Substitutions in a minibinder against the type II methylase M.HgiDII

The target was the type II methylase M.HgiDII from Herpetosiphon aurantiacus.

Target sequence: MVGAVIDLFCGVGGLTHGLILEGFGVLAGIDNDPSCKYAYEQNNRTRFIEKSISEVDGRELNALYPNNQHKILVGCAPCQDFSQYTKKSRTGTKWQLLTEFSRLIREIEPDIISMENVPEVRTFNRGEVFNNFIQSLEQLGYHVSHSVVHCPDYGIPQQRDRLVLFAAKQGVIKIIPPTHTPENYRTVRDVIGSLATNYSGGHWEGDSMHAASRLEDINLRRIQHSVPGGTWADWPEELIAECHKKESGESYGSVYGRMEWDKVAPTITTQCNGYGNGRFGHPEQDRAISLREAALLQTFPRSYQFAPEGQLKFKTVSRQIGNAVPVALGRVIAKSIKRFLEGLHERQRVRIII

Starting binder sequence: NLEREIATLQAKIKDLQHQYDFAEYQYKEVAKEKEAKGKETAEKEEDYDEHLANLQAEIDLLAFQIAGLENELAEKLAAQ

Predicted structure:
């Protein structure tokens, strides 16, 4: 009844997992990063197809869809295809991945499409890339809607804003209403406050993912002088980092910072397990957040397995977590699609009876 | 409220600019460490290469976001 999904750029399966929790059948995830295969397949019990999207034939994907279910195509096109783009040369770049998404849409003709991205895709290159994508969907007969989601509004404990786009041939999909307001956002404390105490470079025997990076002696001294929400300005002179001594570095207030217990976390990046990489210090313990803590702030269930026993690669898992769609955002997308489909089936039942 | 929207965009661009500049700084520092001592074993070299690739991906994402916001800001300033 709910529908059958293919997940493009699936990563370790944040979006896929959210869809599965809401009752969707996910047929396959496609991603060219082989390090994601274990986590994707182990936690979602569905196939990981290791391919570049440019190598994927949409007719072969279309054949995977069962005939008696809505065809749903989802994805979070990564920005890595912009590797030639820098701050100094913010002109002209390749949009191959979004173009390939459009190609697959034409080849499959799904009933429902959803895309997640950074909000800035809307205005990049004067909006030409995003507007061309929308126009291509409209020309194929899709009704398109999109919005910027503020993740705390849906109980996700981090400051993360995401574009969520829907397209459907049978009507407009509306995102579900916010479930939280600033007065009741889930906080860092709510999500990680009950985890076992750990230390710099430590791990906990009960969960190999509850592992924290080892701090060099100077960074251990720095974090010991840091308070939640504070900055490097609170440090003794001898501890001030070289990056803070430069004129531009005076504005790096968030790096080498601690999270605050009773607020949402900062955006969880691929660098979130390094103390110096942002406000990623634990609120009380003298360490950066662990891999498990980062995964929980991205709303992965505590049971989510990122690597086989004894094969955890810290930086690889940190990247996988930082790149992921929060699982709870995947649930928001799923619930929005499910509400639309339920409304559609109600209208069809009424017409049949009459 | 165009004035409030402009101020919000300027603040967000400044924040992302700080992150971008820091990621570039980190990339240069990690590259120096790799050249100084990161080629002793294939395992060490692979670890540095993954770290540099992660930093490059972050730099590219931040540049993309900043460019989008700068275009948005330019449109709102022209409408003022």

All structures and effects on binding were computed rather than measured, and may not hold in experiments.

The first step made H18E and N54E in the starting binder, the initial parent. H18, on helix 1, had hydrogen bonded to target S251 and touched Y252, while N54, on helix 2, had hydrogen bonded to target R319. The pair was predicted to be neutral and was not kept. E18 bonded to the backbone of target Y252 and G253, and E54 formed a salt bridge with R319. Salt bridges lost elsewhere, to target E120 and K315, may have offset these gains.

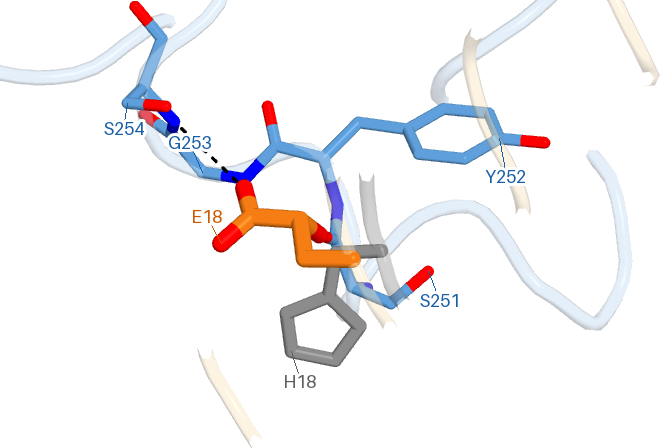
H18E near target S251, Y252, G253 and S254, with the old side chain gray, the new one orange and target residues blue. Only one of the repeated predictions is pictured each time, with dashes for its possible hydrogen bonds; the text counts only contacts that most of the models share.

Step 2 combined H18T with L61W. H18 had contacted target S251 and Y252, and L61, on helix 2, had rested against target C79 and V118. These substitutions were predicted to destabilize the complex severely and were dropped. The binder could not be placed reliably. Since position 18 had accepted glutamate, crowding by tryptophan seemed the likelier cause, although threonine also suits helices poorly.

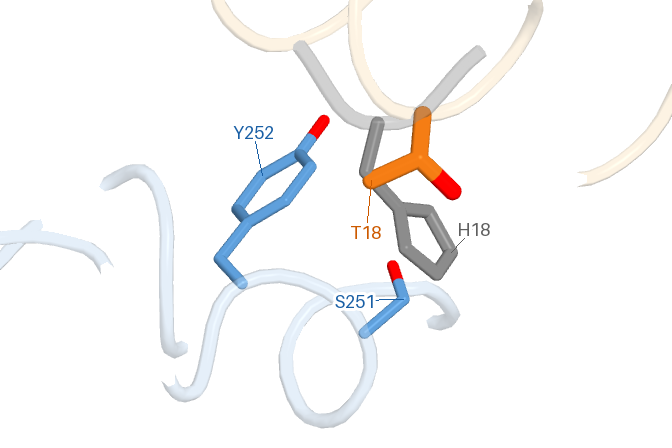
H18T beside target S251 and Y252.

Step 3 introduced D60N and I66L on helix 2, where D60 had touched target F82 and I66 had touched target R90. The predicted effect was neutral, leaving the parent in place. N60 lay against target S83, and L66 made no persistent contact, suggesting that neither the charge at 60 nor the contact at 66 was essential.

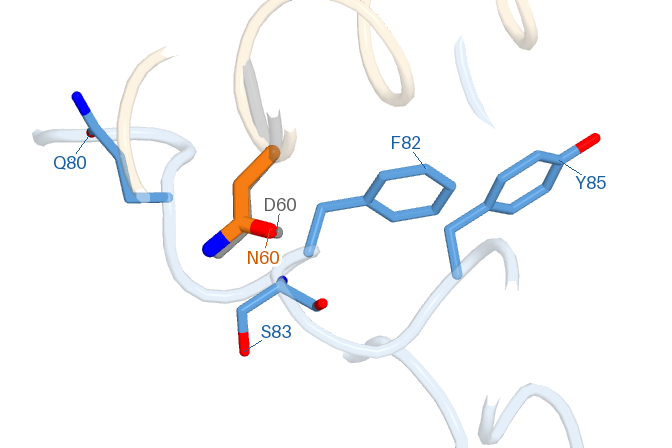
D60N with target Q80, F82, S83 and Y85.

Q26N, A42P and E70Q followed in step 4. Q26, on helix 1, had hydrogen bonded to target N277. On helix 2, A42 had no lasting contact and E70 had formed a salt bridge with target R90. The set was predicted to be neutral and was not retained. The shorter N26 still bonded to N277, while P42 and Q70 had no regular partner, so the E70 salt bridge appeared dispensable.

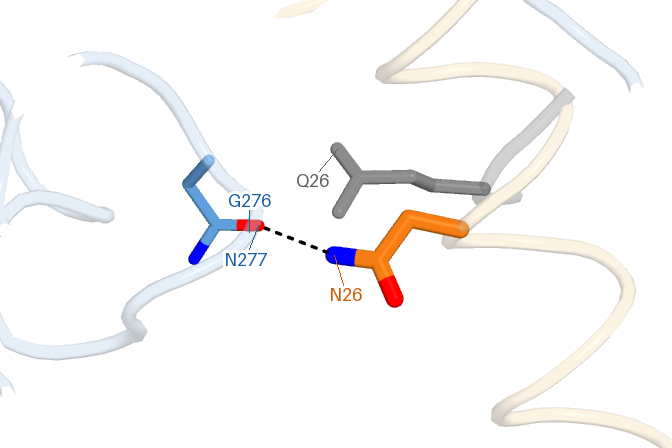
Q26N next to target G276 and N277.

Step 5 paired E50K with F64W on helix 2. E50 had formed a salt bridge with target R319, and F64 had sat among target C79, F82, V118, V121 and F124. The prediction was strongly deleterious, and the parent stood. No dependable binding mode emerged. Lysine could have repelled R319, and tryptophan could have overfilled the hydrophobic pocket, but the two effects were not separated.

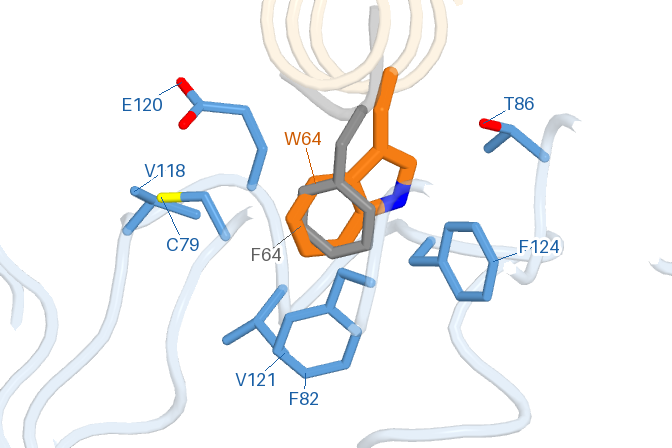
F64W among target C79, F82, V118, V121 and F124.

Step 6 made Q26M and N71D. Q26 had hydrogen bonded to target N277, while N71, late in helix 2, had bonded to the backbone of target T123 and touched R126. The pair was predicted to stabilize the complex greatly, and this variant became the parent. M26 only grazed N277, whereas D71 formed a salt bridge with target R90 and hydrogen bonds to the backbone of N125 and R126. A carboxylate can both pair with arginine and accept bonds from a loop's backbone amides, which plausibly explained the gain, though neither substitution was tested alone.

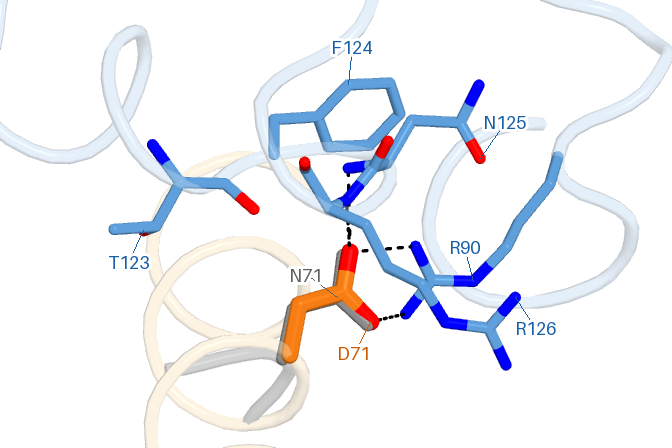
N71D with target R90, T123, N125 and R126.

Step 7 comprised Q17L, Y25H and D71L. On helix 1, Q17 had hydrogen bonded to target K87 and Y25 had touched target C243, while D71 had engaged target R90, N125 and R126. Predicted to be highly deleterious, the set was discarded. The modelled complex was too uncertain to interpret, but leucine could not have preserved the polar side-chain bonds at either 17 or 71.

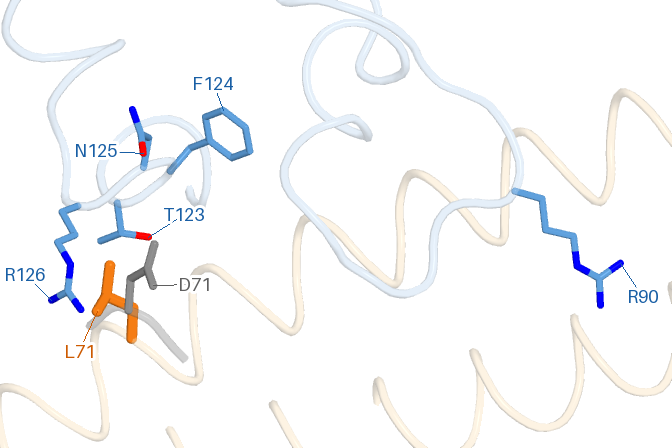
D71L near target R90, T123, N125 and R126.

In step 8, Y25R replaced the ring that had touched target C243, and G68V replaced a helix 2 glycine whose backbone had bonded to target T123. A large destabilization was predicted, and neither was kept. R25 came near the like charge of target K246, and V68 pressed against target E120, T123 and F124 without the backbone bond. Repulsion, or a side chain wedged into a close approach, may have shifted the binder, which also lost contacts with target Y252 and K315.

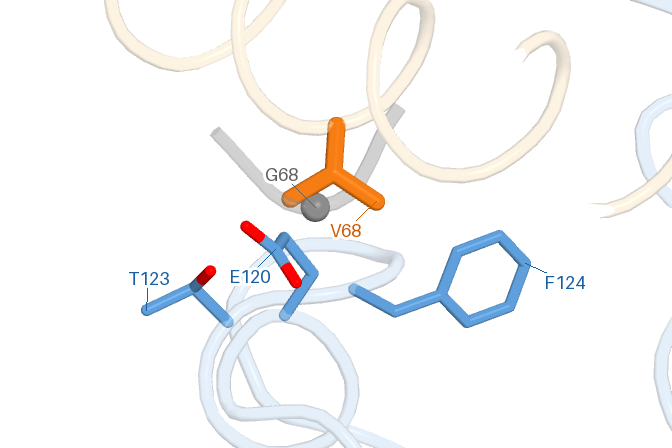
G68V beside target E120, T123 and F124.

Step 9 altered neighboring residues with F64Y and Q65T. F64 had occupied the pocket lined by target F82, W95, V118, V121 and F124, and Q65 had hydrogen bonded to target E120. This variant was predicted to be strongly deleterious and was set aside. It yielded no trustworthy structure. Burying a tyrosine hydroxyl may have been costly, and threonine may have been too short to reach E120.

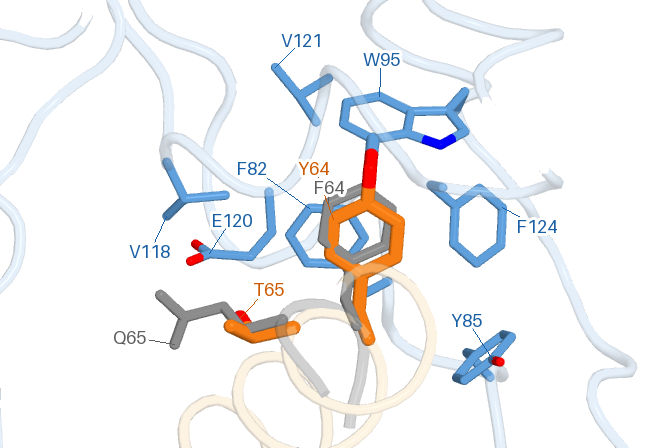
F64Y and Q65T with target F82, W95, V118, E120, V121 and F124.

Step 10 introduced D47Y, H51D and A57G along helix 2. D47 had formed a salt bridge with target K315, H51 had touched the same lysine, and A57 had no consistent contact. The combination was predicted to be beneficial and became the parent. D51 took over the salt bridge, Y47 lay against K315, and G57 brushed target C79. Binder N54 gained a hydrogen bond to the backbone of K315, and binder E58 one to the backbone of target T270. Flanking the lysine with a ring and a carboxylate may have seated the helix better, but individual contributions were unresolved.

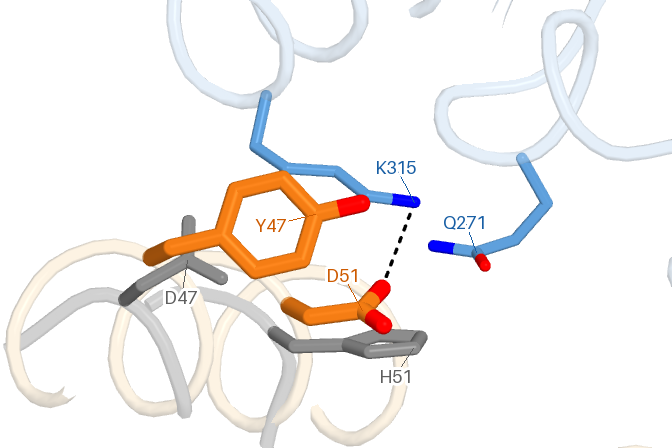
H51D and D47Y near target Q271 and K315.

Step 11 tested F22L and G68L. F22, on helix 1, had nestled among target C243, Y252, V255, Y256 and G276, and the G68 backbone had bonded to target T123. The substitutions were predicted to destabilize the complex sharply and were rejected. L22 retained only V255. L68 met target E120 and F124, while binder F64 lost contact with target V118 and V121. As with valine, bulk at 68 probably disturbed the fit, and the loss of the ring at 22 may have added to the cost.

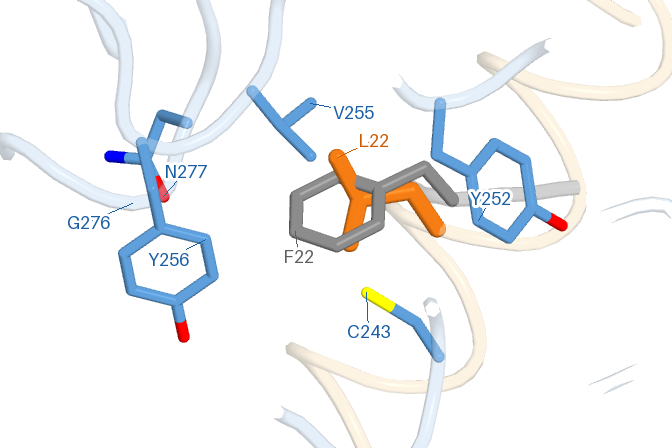
F22L among target C243, Y252, V255, Y256 and G276.

Step 12 brought together Q17E, D60I and A63I. Q17 had hydrogen bonded to target K87, D60 had touched target S83, and A63, on helix 2, had only skimmed K87. The outcome was predicted to be neutral, so the parent remained. E17 lost the bond despite its complementary charge, I60 made marginal contact with target C79 and F82, and I63 leaned on target Y85. Extra hydrophobic bulk at the pocket's rim seemed to add little, or merely to offset the lost bond.

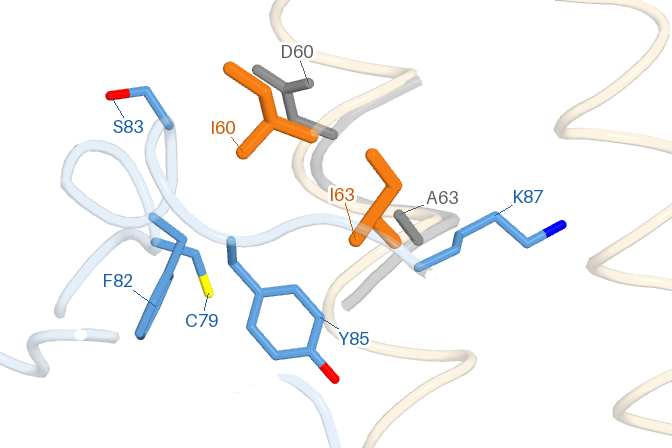
D60I and A63I with target C79, F82, S83, Y85 and K87.

Y25W and G68Y made up step 13. In this parent Y25 had no sustained contact, and G68 had kept its backbone bond to target T123. The pair was predicted to be severely deleterious and went no further. No reliable placement was found. Tyrosine probably lacked room at 68, consistent with the valine and leucine variants, although each of the three carried a second substitution.

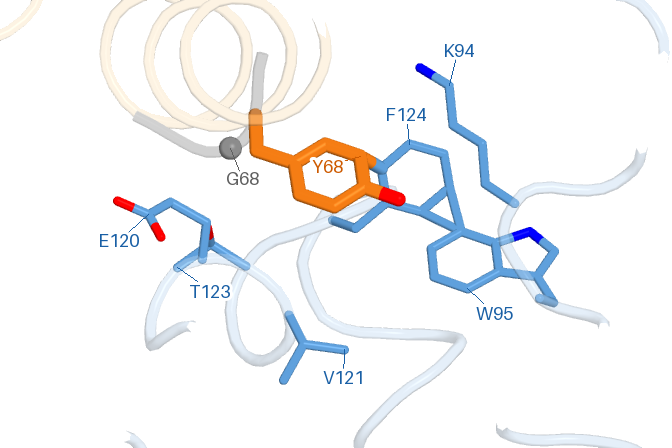
G68Y near target W95, E120, V121, T123 and F124.

Step 14 made Y20K, E58K and D71E. Y20, on helix 1, had lightly touched target K87, E58 had hydrogen bonded to target T270, and D71 had bonded to target R90, N125 and R126. The complex was predicted to be greatly destabilized, and the parent was retained. K20 found no stable partner, K58 only grazed target Q271 and N277, and E71 merely touched R126. Lysine could not replace glutamate as a hydrogen bond acceptor at 58, and the bonds at 71 appeared to need aspartate's shorter reach as well as its charge.

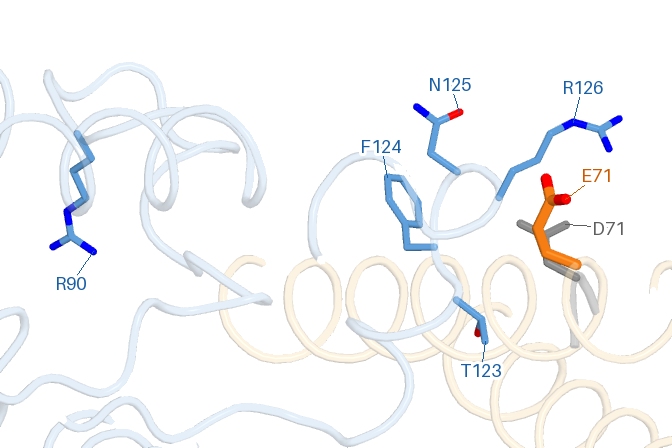
D71E beside target R90, T123, N125 and R126.

Step 15 joined F22H to the reversions M26Q and D51H. F22 had filled the patch around target V255 and Y256, M26 had brushed target N277, and D51 had formed a salt bridge with target K315. Together they were predicted to be neutral and were not adopted. H22 stayed against V255 and Y256 and bonded to the backbone of target G276, Q26 bonded to Y256, and H51 touched K315 without a salt bridge. The new hydrogen bonds may have compensated, and neither M26 nor D51 seemed indispensable.

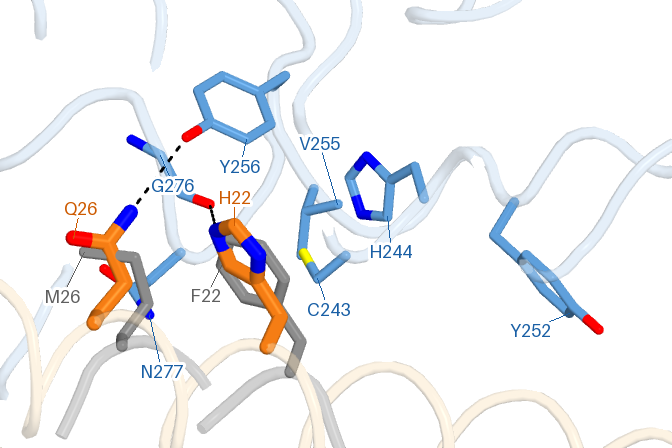
F22H and M26Q with target V255, Y256, G276 and N277.

Step 16 combined N54E and Q65I. N54 had touched target T270 and R319 and bonded to the backbone of K315, while Q65 had touched target V118 and hydrogen bonded to E120. A strongly deleterious effect was predicted, and the pair was discarded. E54 and I65 touched R319 and E120, respectively, but both hydrogen bonds disappeared, as did salt bridges from binder E46 and E50 to target K313 and R319. The tolerance of N54E in step 1 pointed toward Q65I, although N54 had since acquired a backbone bond that may also have mattered.

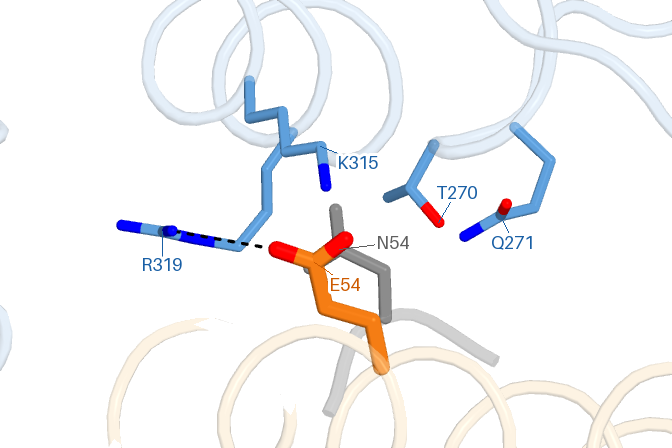
N54E near target T270, Q271, K315 and R319.

The best design was the parent from step 10, carrying Q26M, D47Y, H51D, A57G and N71D. Its interface was modelled with confidence, and it was predicted to form a far more stable complex than the starting binder.

Final binder sequence: NLEREIATLQAKIKDLQHQYDFAEYMYKEVAKEKEAKGKETAEKEEYYDEDLANLQGEIDLLAFQIAGLEDELAEKLAAQ

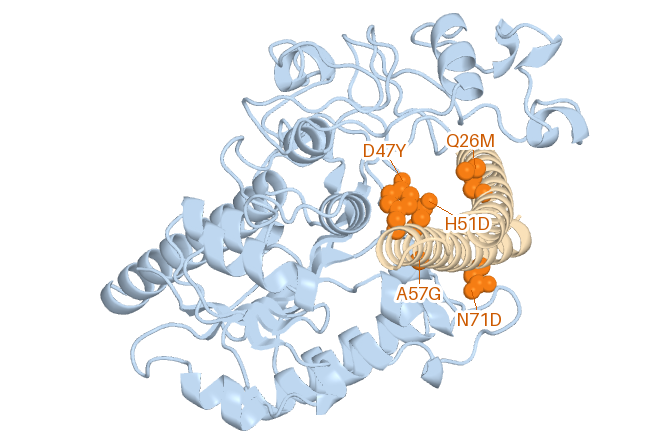
The final complex, with the target pale blue, the binder pale orange and side chains that differ from the start as orange spheres.

Overall, with the caveat that substitutions were always tested in groups, the predictions favored a binder whose helix 2 placed L61 and F64 in the hydrophobic pocket around target V118 and kept glycine at 68, against target T123. Around this core they favored aspartate at 71 for target R90 and the N125–R126 backbone, glutamine at 65 for target E120, and glutamate at 58 for target T270. Binder Y47, E50, D51 and N54 suited the basic surface at target K315 and R319. On helix 1, a flat ring at 22, phenylalanine or histidine, fitted against target V255 and Y256, while binder positions 26, 60, 63, 66 and 70 tolerated change. The predictions disfavored variants with larger side chains at 61, 64 or 68, positive charge at 25, 50 or 58, leucine at 22, threonine or isoleucine at 65, or leucine or glutamate at 71.